# Side-chain swaps in an antibody Fv against a Pseudoalteromonas sulfurtransferase

The surface this antibody Fv covers on the Pseudoalteromonas sulfurtransferase consists of the end of a helix, the polar loop that follows it, and a neighbouring, largely hydrophobic patch. Every structure and binding outcome described here is computed, not measured.

Target sequence: MKIEVSQYFAMKLACETDCADVYQSMLTGQQDFVLIDVRSNEAYAKSHALGAVNIPTLQISELTMAQYSKAMPIVVYCWGPGCNGATKAAYKLAQMGYQVKEMVGGIHYWEDFERYPVNRRVSQAQN

Starting design: VH: QVQLVESGGGVVRPGRSLRLSCAASGFTFSDHNMNWVRQAPGKGLEWVAYINIGGTIKYYRDSVKGRFTISRDDSKNTLYLQMNSLRTEDTAVYYCARNDRVKDSSGNPVFVMDVWGLGTTVTVSS VL: DIVMTQSPLSLSVTPGEPASISCRSSQSLLYRKGLILLDWYLQKPGHSPQLLIYLASNRASGVPDRFSGSGSGTEYTLKISRVEAEDVGVYYCMQHILFPGTFGQGTKLEIK

The predicted pose of the binder on its target:
């Protein structure tokens, strides 16, 4: 498939958002989207972006998405630039008819670089 | 068509608890951030609490933090405010208010509190 | 917290005359993309508040064109070009750029 370079970057700008914009929307009460962490349940429990819910990519379906209307914008993220999991999840959601963007940088950029707030679910110690 | 109706107010002694409910109708409740705002007798408006879409982010005014809990049940189209350890200064009419998308003259979307409920009265007295 | 200061706190107006209410914020209410997160509410006697003006200058649905809002930075004004009896009540400005969202003290408008 051939795409002109300018068209590619226009589509990239339309389909992506960044961590700063996502975080600011939360701080100002202007969030109009659901933030979905598409990593495993275990990764999510260990640490996830403030305000994120968890729907692993393999579990995305009409059933798991039934709580959200097709008019609800979705933002997805995964680990970061070395992982295409968020892109795969975004593609799947777009095929289901959702408006979707990928949060560039994923949890690595969010937590490790920007130091934005995360939530954690700590498993009870087994010992 | 769009309507918010609060309930659960009443008269209680200091230190007691009340749970307020806000029943939403005429719109897709799960698509909206929600607020509680209160007004003490003869006083102005005071924001109390906020909950985002999905219920993953909650904010509170400092004077209620640790005592009040905002929550939502999207399957029931209902917003809640659990009020514990009530004080006389919590006496007020409590309104729920939805955030809805609006656009300025340039078409930029933002949220504002466009619809307010009828209010429910909480009186805390000894 | 962002402090919102309204003036006057009380206003008595002859029907048909203009009215003006000021609101000052302790810091800028400019959000990303040039949006000003300052709204005006009217609470008529015995009623819940209703949205009047949003984003400093936009009339909410059903609000007569005699109401207008303006301002930038930290200074905002609500104007009523010709006051009518139905305009009585308490007017509040509110910022929602930062939590906690905060209201002005209110301005009571009466007909005289």
């Amino acid at each position: 498939m051939k795409i002109e370079v300018s068209q590619y970057f226009a589509m990239k700008l339309a389909c992506e958002t960044d961590c700063a914009d996502v975080y600011q929307s939360m701080l100002t009460g202007q969030q109009d989207f659901v933030l979905i962490d598409v990593r495993s349940n275990e990764a999510y429990a260990k640490s996830h972006a403030l305000g994120a819910v968890n729907i692993p990519t393999l579990q995305i379906s009409e059933l798991t998405m039934a709580q959200y209307s097709k008019a609800m914008p979705i933002v997805v993220y995964c680990w970061g630039p070395g992982c295409n999991g968020a892109t795969k999840a975004a593609y799947k959601l777009a095929q289901m008819g959702y408006q979707v963007k990928e949060m560039v940088g994923g949890i690595h950029y969010w937590e490790d670089f920007e130091r934005y707030p995360v939530n954690r679910r700590v498993s009870q110690a087994q010992n | 068509q769009v309507q918010l109706v609060e309930s659960g107010g009443g008269v209680v002694r200091p230190g007691r608890s009340l749970r307020l409910s806000c029943a939403a109708s005429g719109f897709t409740f799960s698509d909206h951030n929600m607020n509680w705002v209160r007004q003490a007798p003869g006083k102005g408006l005071e924001w109390v609490a906020y909950i985002n879409i999905g219920g993953t982010i909650k904010y509170y005014r400092d004077s209620v933090k640790g005592r009040f809990t905002i929550s939502r049940d999207d399957s029931k189209n209902t917003l809640y405010l659990q009020m514990n350890s009530l004080r006389t200064e919590d006496t007020a009419v409590y309104y729920c208010a939805r955030n809805d998308r609006v656009k300025d003259s340039s078409g930029n979307p933002v949220f504002v509190m466009d619809v307010w409920g009828l209010g429910t009265t909480v009186t805390v007295s000894s | 917290d962002i402090v919102m200061t309204q003036s006057p706190l009380s206003l008595s107006v002859t029907p048909g005359e203009p009215a003006s209410i000021s609101c000052r914020s302790s810091q800028s209410l400019l959000y990303r993309k040039g949006l000003i997160l300052l709204d005006w509410y009217l609470q008529k006697p015995g009623h819940s508040p209703q949205l009047l003006i949003y984003l400093a200058s936009n009339r909410a649905s059903g609000v007569p064109d005699r109401f207008s809002g303006s301002g930038s930075g930290t200074e905002y004004t609500l104007k009523i070009s010709r006051v009518e009896a139905e305009d009585v009540g308490v007017y509040y400005c509110m910022q929602h750029i930062l939590f906690p969202g905060t209201f002005g003290q209110g301005t009571k408008l009466e007909i005289k």

Binder residues carry the prefix VH or VL, and residues without a prefix belong to the target. Numbering runs sequentially along each chain rather than following an antibody scheme.

Trial 1. The starting design receives VH Y59H, VH R101G and VL L37H. VH Y59 grazes M26 and L27, VH R101 makes a salt bridge with D32 and hydrogen-bonds to its backbone, and VL L37 rests against Q30. Predicted binding is reduced, and the starting design stays. The variant cannot be placed reliably on the target. Losing the charge pair may matter, but the three swaps cannot be separated.

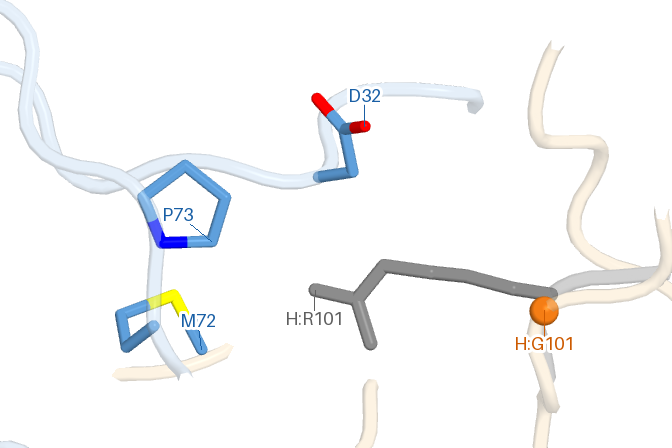
VH R101G near D32, M72 and P73, with the old side chain gray, the new one orange and target residues blue. Here and below, any dashes link polar atoms that lie close in one sampled model; the text goes by what most predictions agree on, which may be fewer bonds.

Trial 2. VH S30A, VH N52D and VL L37R replace a serine that brushes M72, an asparagine hydrogen-bonded to Q31 and the leucine against Q30. The variant comes out behind the starting design in the prediction. Its position is uncertain, though two new charges beside neutral glutamines could be costly to shield from water.

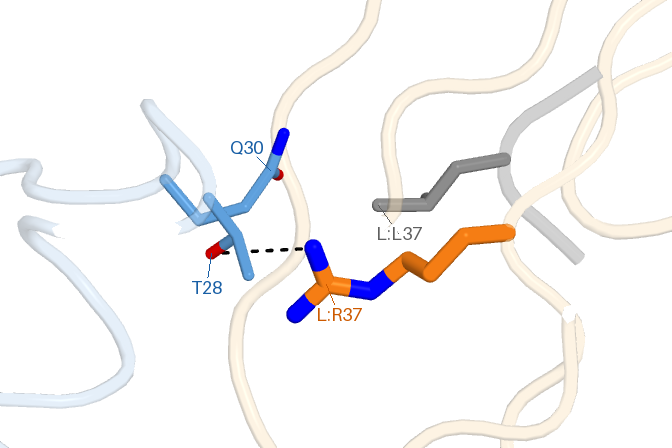
VL L37R beside T28 and Q30.

Trial 3. VH T56V is paired with VL F99L. The threonine lies against G51 and hydrogen-bonds to its backbone, while the phenylalanine covers L27, T28 and G29. The calculation disfavors the pair and gives no dependable complex. Valine has threonine's shape without its hydroxyl, so a lost hydrogen bond is one possible cause.

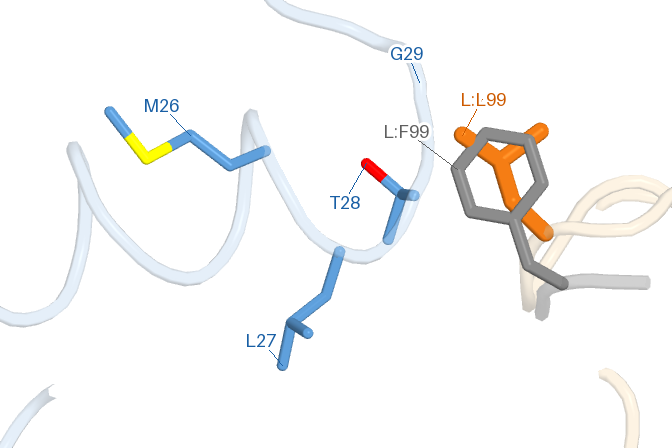
VL F99L with M26, L27, T28 and G29.

Trial 4. The swaps are VH S30F, VH T56I and VH I57R. VH S30 lies at the edge of M72, VH T56 bonds to G51, and VH I57 nestles against M26, L50 and G51. Predicted binding is reduced, leaving the start as the best design so far. No clear binding arrangement emerges. The threonine hydroxyl is again missing, and arginine plausibly suits the nonpolar patch poorly.

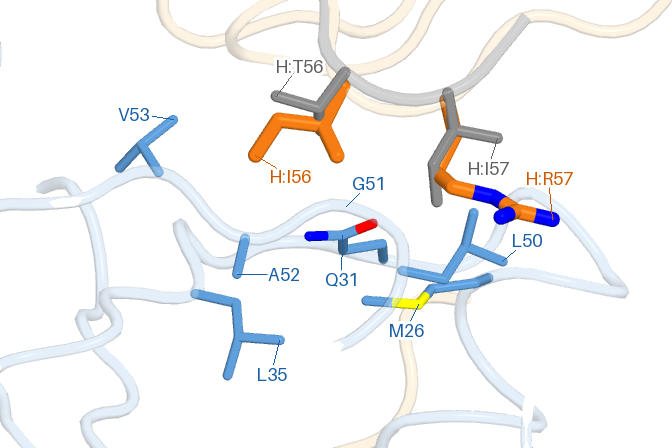
VH I57R and VH T56I, overlaid on the earlier design's pose, near M26, Q31, L50 and G51.

Trial 5. VH G54F, VH F111K and VL I97Y enter together. VH G54 has no steady contact, VH F111 lies along Q30, Q31 and D32 with its backbone bonded to Q30, and VL I97 skims L27 and T28. Predicted binding is improved, and all three swaps are carried forward. VH F54 packs against V34, Y68 and M72. VH K111 keeps the Q30 bond and adds one to the Q31 backbone, while VL Y97 makes only light contact. Nearby, VL L98 gains packing against L27, and VL F99 a backbone-to-backbone hydrogen bond with it. VH D31 loses M72, and VH N33 and VH N52 lose their bonds to Q31. Newly buried hydrophobic surface may outweigh these losses, although no single swap can be credited.

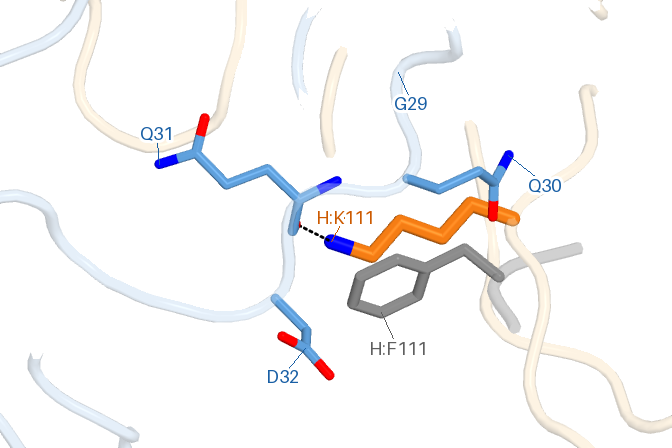
VH F111K alongside G29, Q30, Q31 and D32.

Trial 6. VH T56G alone removes the side chain that touches G51 and bonds to its backbone. The variant comes out far behind the best design so far in the prediction. It has no reliable placement, which suggests that threonine helps anchor CDR-H2. Glycine may also make that loop too flexible.

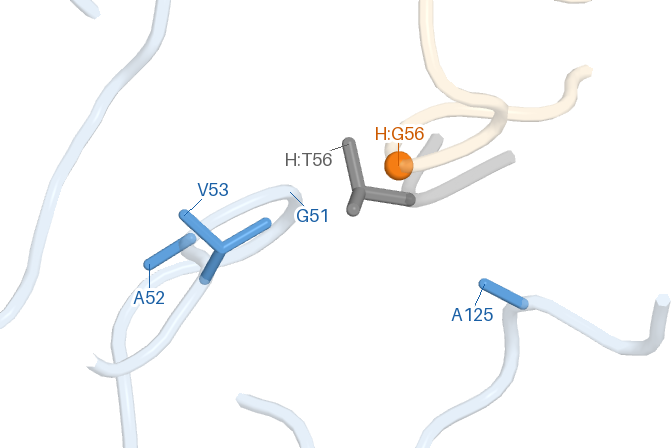
VH T56G near G51, A52 and V53.

Trial 7. VH K111T and VL Y97Q replace the lysine bonded to Q30 and Q31 and the tyrosine that grazes Q24, L27 and T28. The calculation strongly disfavors the pair, and the complex is poorly defined. Threonine may be too short to reach the Q31 backbone, but either swap could be responsible.

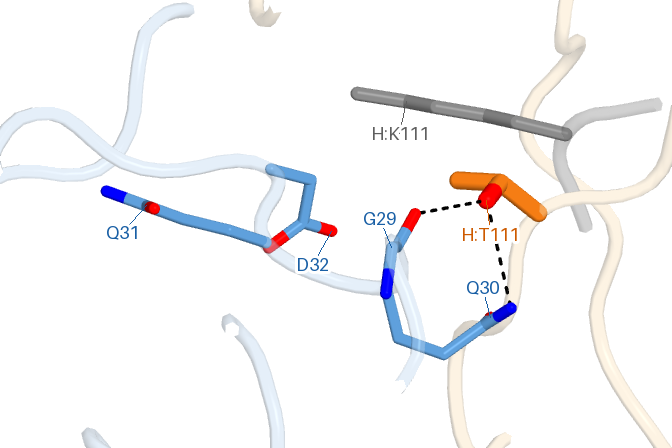
VH K111T with G29, Q30, Q31 and D32.

Trial 8. This trial combines VH D100Q, VL Y31D and VL Y97I. VH D100 has no stable target partner, VL Y31 lies across Q24, T28 and Q30, and VL Y97 touches the helix lightly. Predicted binding is greatly reduced. The new contacts cannot be assigned, but trading a broad ring for a small charged group at VL 31 probably sacrifices packing.

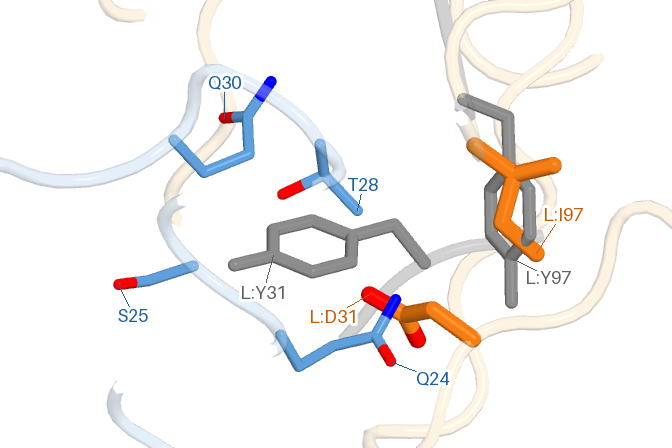
VL Y31D and VL Y97I near Q24, S25, T28 and Q30.

Trial 9. VH I53Q and VH K58E change an isoleucine that now only brushes M72 and a lysine with no steady contact. The pair comes out ahead in the prediction and joins the best design so far. VH Q53 still brushes M72, VH E58 has no lasting partner, and VH F54 loses its packing against Y68. These contacts do not explain the gain.

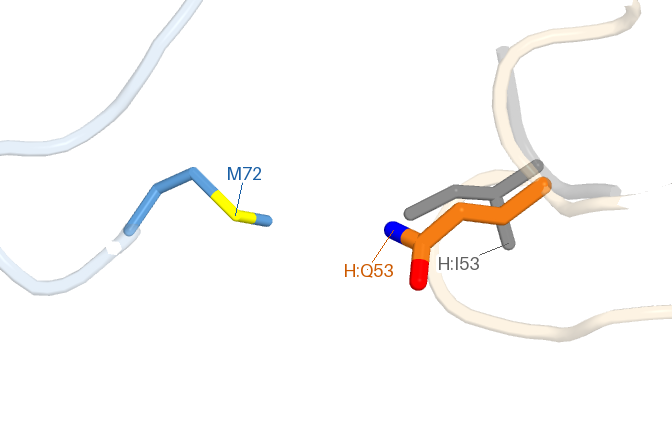
VH I53Q beside M72.

Trial 10. VL Y31D is now made alone, replacing the ring that spans Q24, T28 and Q30. Predicted binding is reduced, so tyrosine stays. The aspartate makes no steady contact, and neighbouring VL R32 loses both its packing against D21 and its hydrogen bond to that residue's backbone. The ring therefore seems to cover the helix and also help position the arginine.

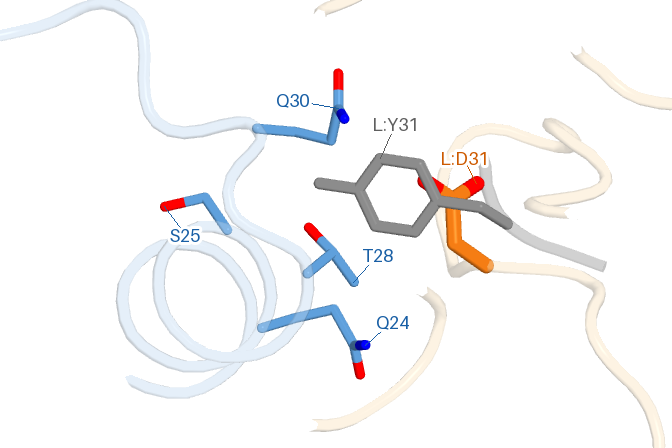
VL Y31D with Q24, S25, T28 and Q30.

Trial 11. The swaps are VH Y50Q, VH K111L and VL L37Y. VH Y50 just reaches G29, VH K111 bonds to Q30 and Q31, and VL L37 now rests on T28. The set falls far behind in the prediction, with no trustworthy structure for the complex. All three positions face one short stretch of the target, so the combined changes in size and polarity may spoil the fit there.

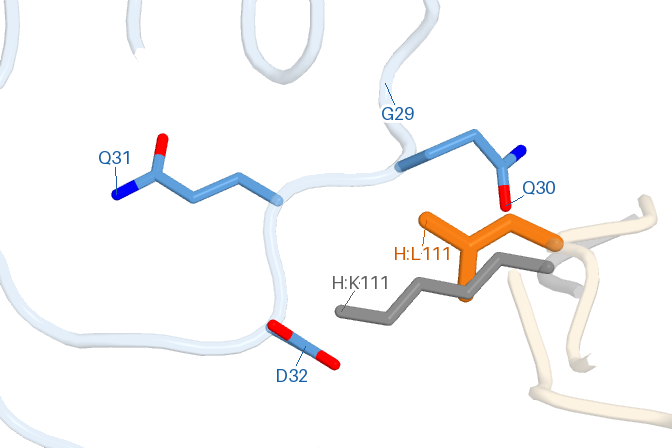
VH K111L, overlaid on the earlier design's pose, beside G29, Q30, Q31 and D32.

Trial 12. VH I57Y accompanies VH K111L, replacing the isoleucine on M26, L50 and G51 and the lysine bonded to Q30 and Q31. Predicted binding is essentially unchanged, and neither swap is kept. VH Y57 covers the same patch and adds a hydrogen bond to Q31, while VH L111 keeps its backbone bond to Q30 and packs against it. VH F54 regains Y68, but VH N33 and VH Y59 lose their bonds to the backbones of G29 and M26, respectively. Gains and losses appear to cancel, and the leucine alone is unlikely to explain trial 11.

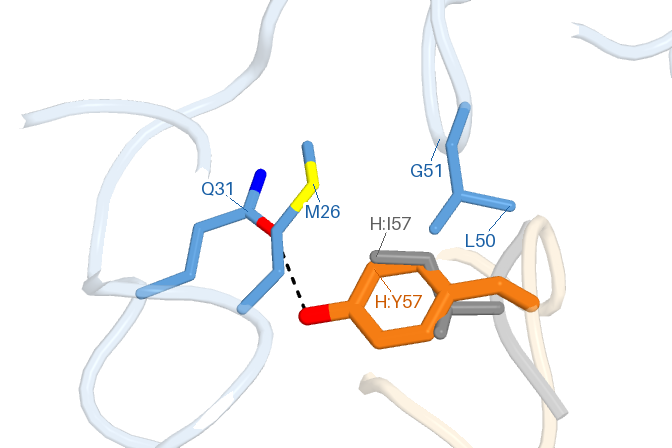
VH I57Y with M26, Q31, L50 and G51.

Trial 13. VH R101H replaces an arginine that by now makes only glancing contact with D32. The swap is disfavored by the calculation. Histidine has no steady contact, and VL R32 again loses its packing and hydrogen bond at D21. A long, positive side chain may offer useful attraction to D32, though this does not explain the change in VL.

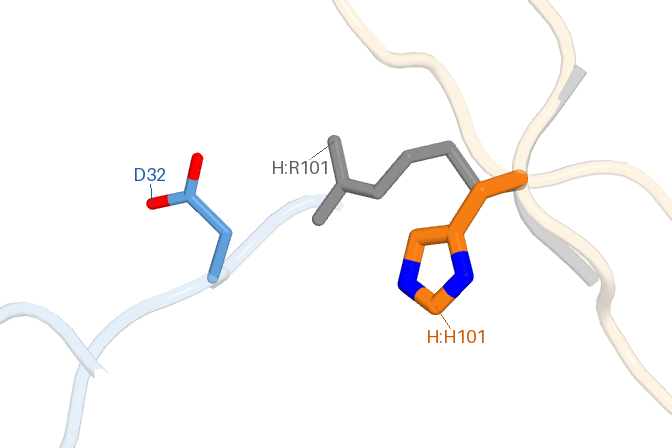
VH R101H near D32.

Trial 14. VH F54D, VH I57V and VH K111Y alter the ring now lying on F33, V34 and M72, the isoleucine on M26, L50 and G51, and the lysine bonded to Q30 and Q31. Predicted binding is sharply reduced. No convincing complex results. A carboxylate facing hydrophobic residues is a likely liability, and the other two swaps may add to the cost.

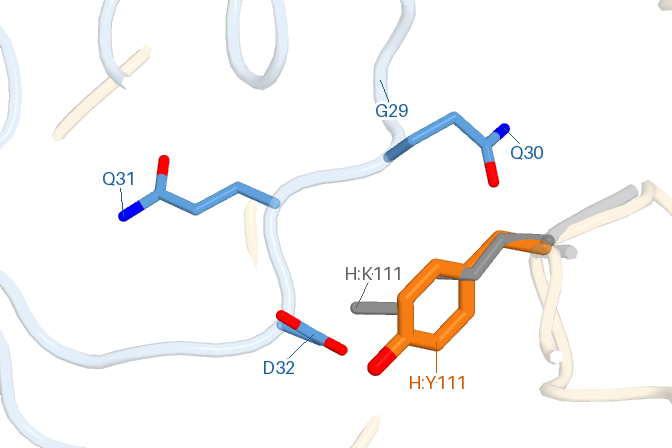
VH K111Y beside G29, Q30, Q31 and D32.

Trial 15. VH N52G is combined with VL Y97K and VL L98I. VH N52 no longer has a steady contact, VL Y97 skims Q24, L27 and T28, and VL L98 presses against L27. The calculation strongly disfavors this variant. VL K97 does not reach Q24, VL I98 only grazes L27, VH I57 loses L50, and VL R32 loses its bond to the D21 backbone. Losses in both chains suggest a general loosening that cannot be traced to one swap.

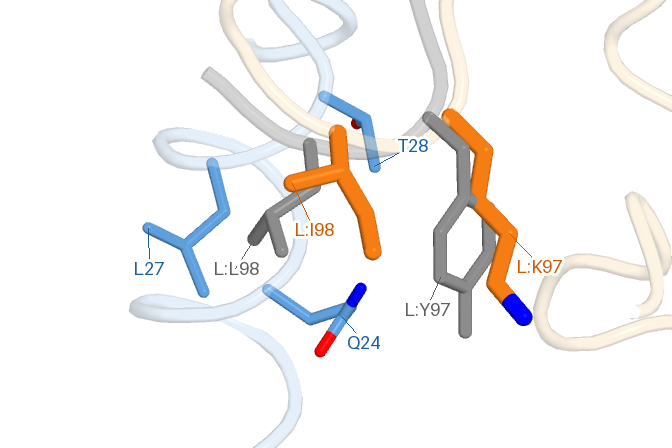
VL Y97K and VL L98I near Q24, L27 and T28.

Trial 16. VL F99L is made alone. The phenylalanine lies against L27 and G29 and shares a backbone-to-backbone hydrogen bond with L27. Predicted binding is greatly improved, and the swap is kept. Leucine preserves that bond and packs against T28, while VH Y59 gains packing against M26. The smaller side chain may let the end of the helix settle between VH and VL. The loss in trial 3 may therefore reflect VH T56V or the different surrounding sequence.

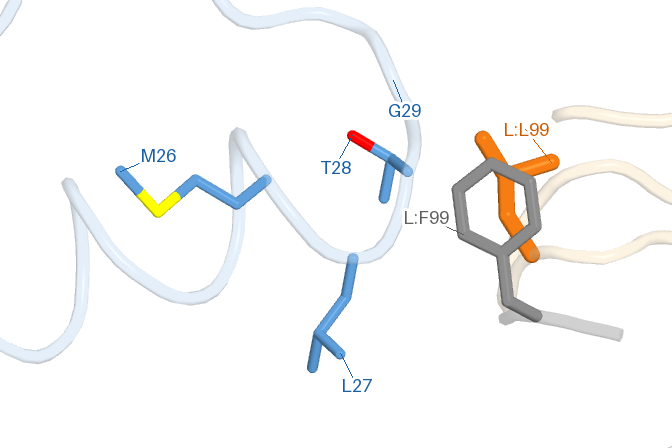
VL F99L beside M26, L27, T28 and G29.

The best design overall carries VH I53Q, VH G54F, VH K58E, VH F111K, VL I97Y and VL F99L. It comes out far ahead of the start in the prediction, with a confidently modelled interface.

Final design: VH: QVQLVESGGGVVRPGRSLRLSCAASGFTFSDHNMNWVRQAPGKGLEWVAYINQFGTIEYYRDSVKGRFTISRDDSKNTLYLQMNSLRTEDTAVYYCARNDRVKDSSGNPVKVMDVWGLGTTVTVSS VL: DIVMTQSPLSLSVTPGEPASISCRSSQSLLYRKGLILLDWYLQKPGHSPQLLIYLASNRASGVPDRFSGSGSGTEYTLKISRVEAEDVGVYYCMQHYLLPGTFGQGTKLEIK

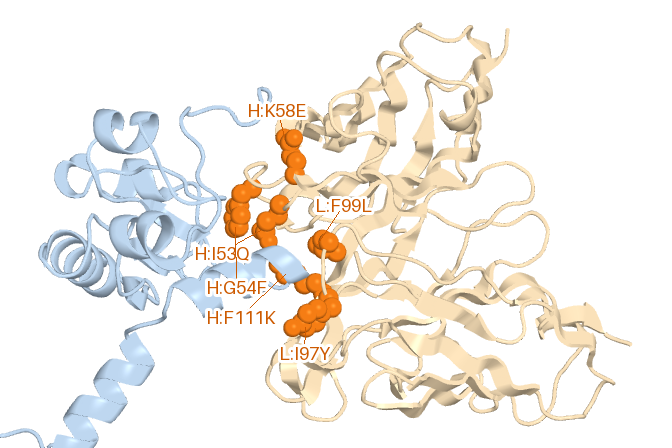
The whole final complex, with the target pale blue, the binder pale orange and side chains that differ from the start as orange spheres.

On the hydrophobic patch, the predictions favor nonpolar side chains: phenylalanine at VH 54 against F33, V34 and M72, and isoleucine at VH 57 against M26, L50 and G51, with tyrosine tolerated there in one pairing. Between them, threonine at VH 56 supplies a hydroxyl to the G51 backbone.

Along the polar loop, the favored design relies on hydrogen bonds involving backbone atoms, from VH N33 to G29 and from VH K111 to Q30 and Q31. Leucine can also serve at VH 111 alongside VH Y57, so charge there seems dispensable. Near D32, arginine is preferred to histidine at VH 101.

On the helix, the predictions favor tyrosine at VL 31 and leucine rather than phenylalanine at VL 99, each supported by a single swap. Around them, VL R32 pairs with D21, VL Y97 bonds to Q24, VH Y59 meets M26, VL L98 covers L27 and VL L37 rests on T28.

The calculations argue most directly against glycine at VH 56 and aspartate at VL 31. Charged residues at VH 54 or VH 57 and replacements for VL L37 also look unfavorable, although that evidence comes only from combined swaps.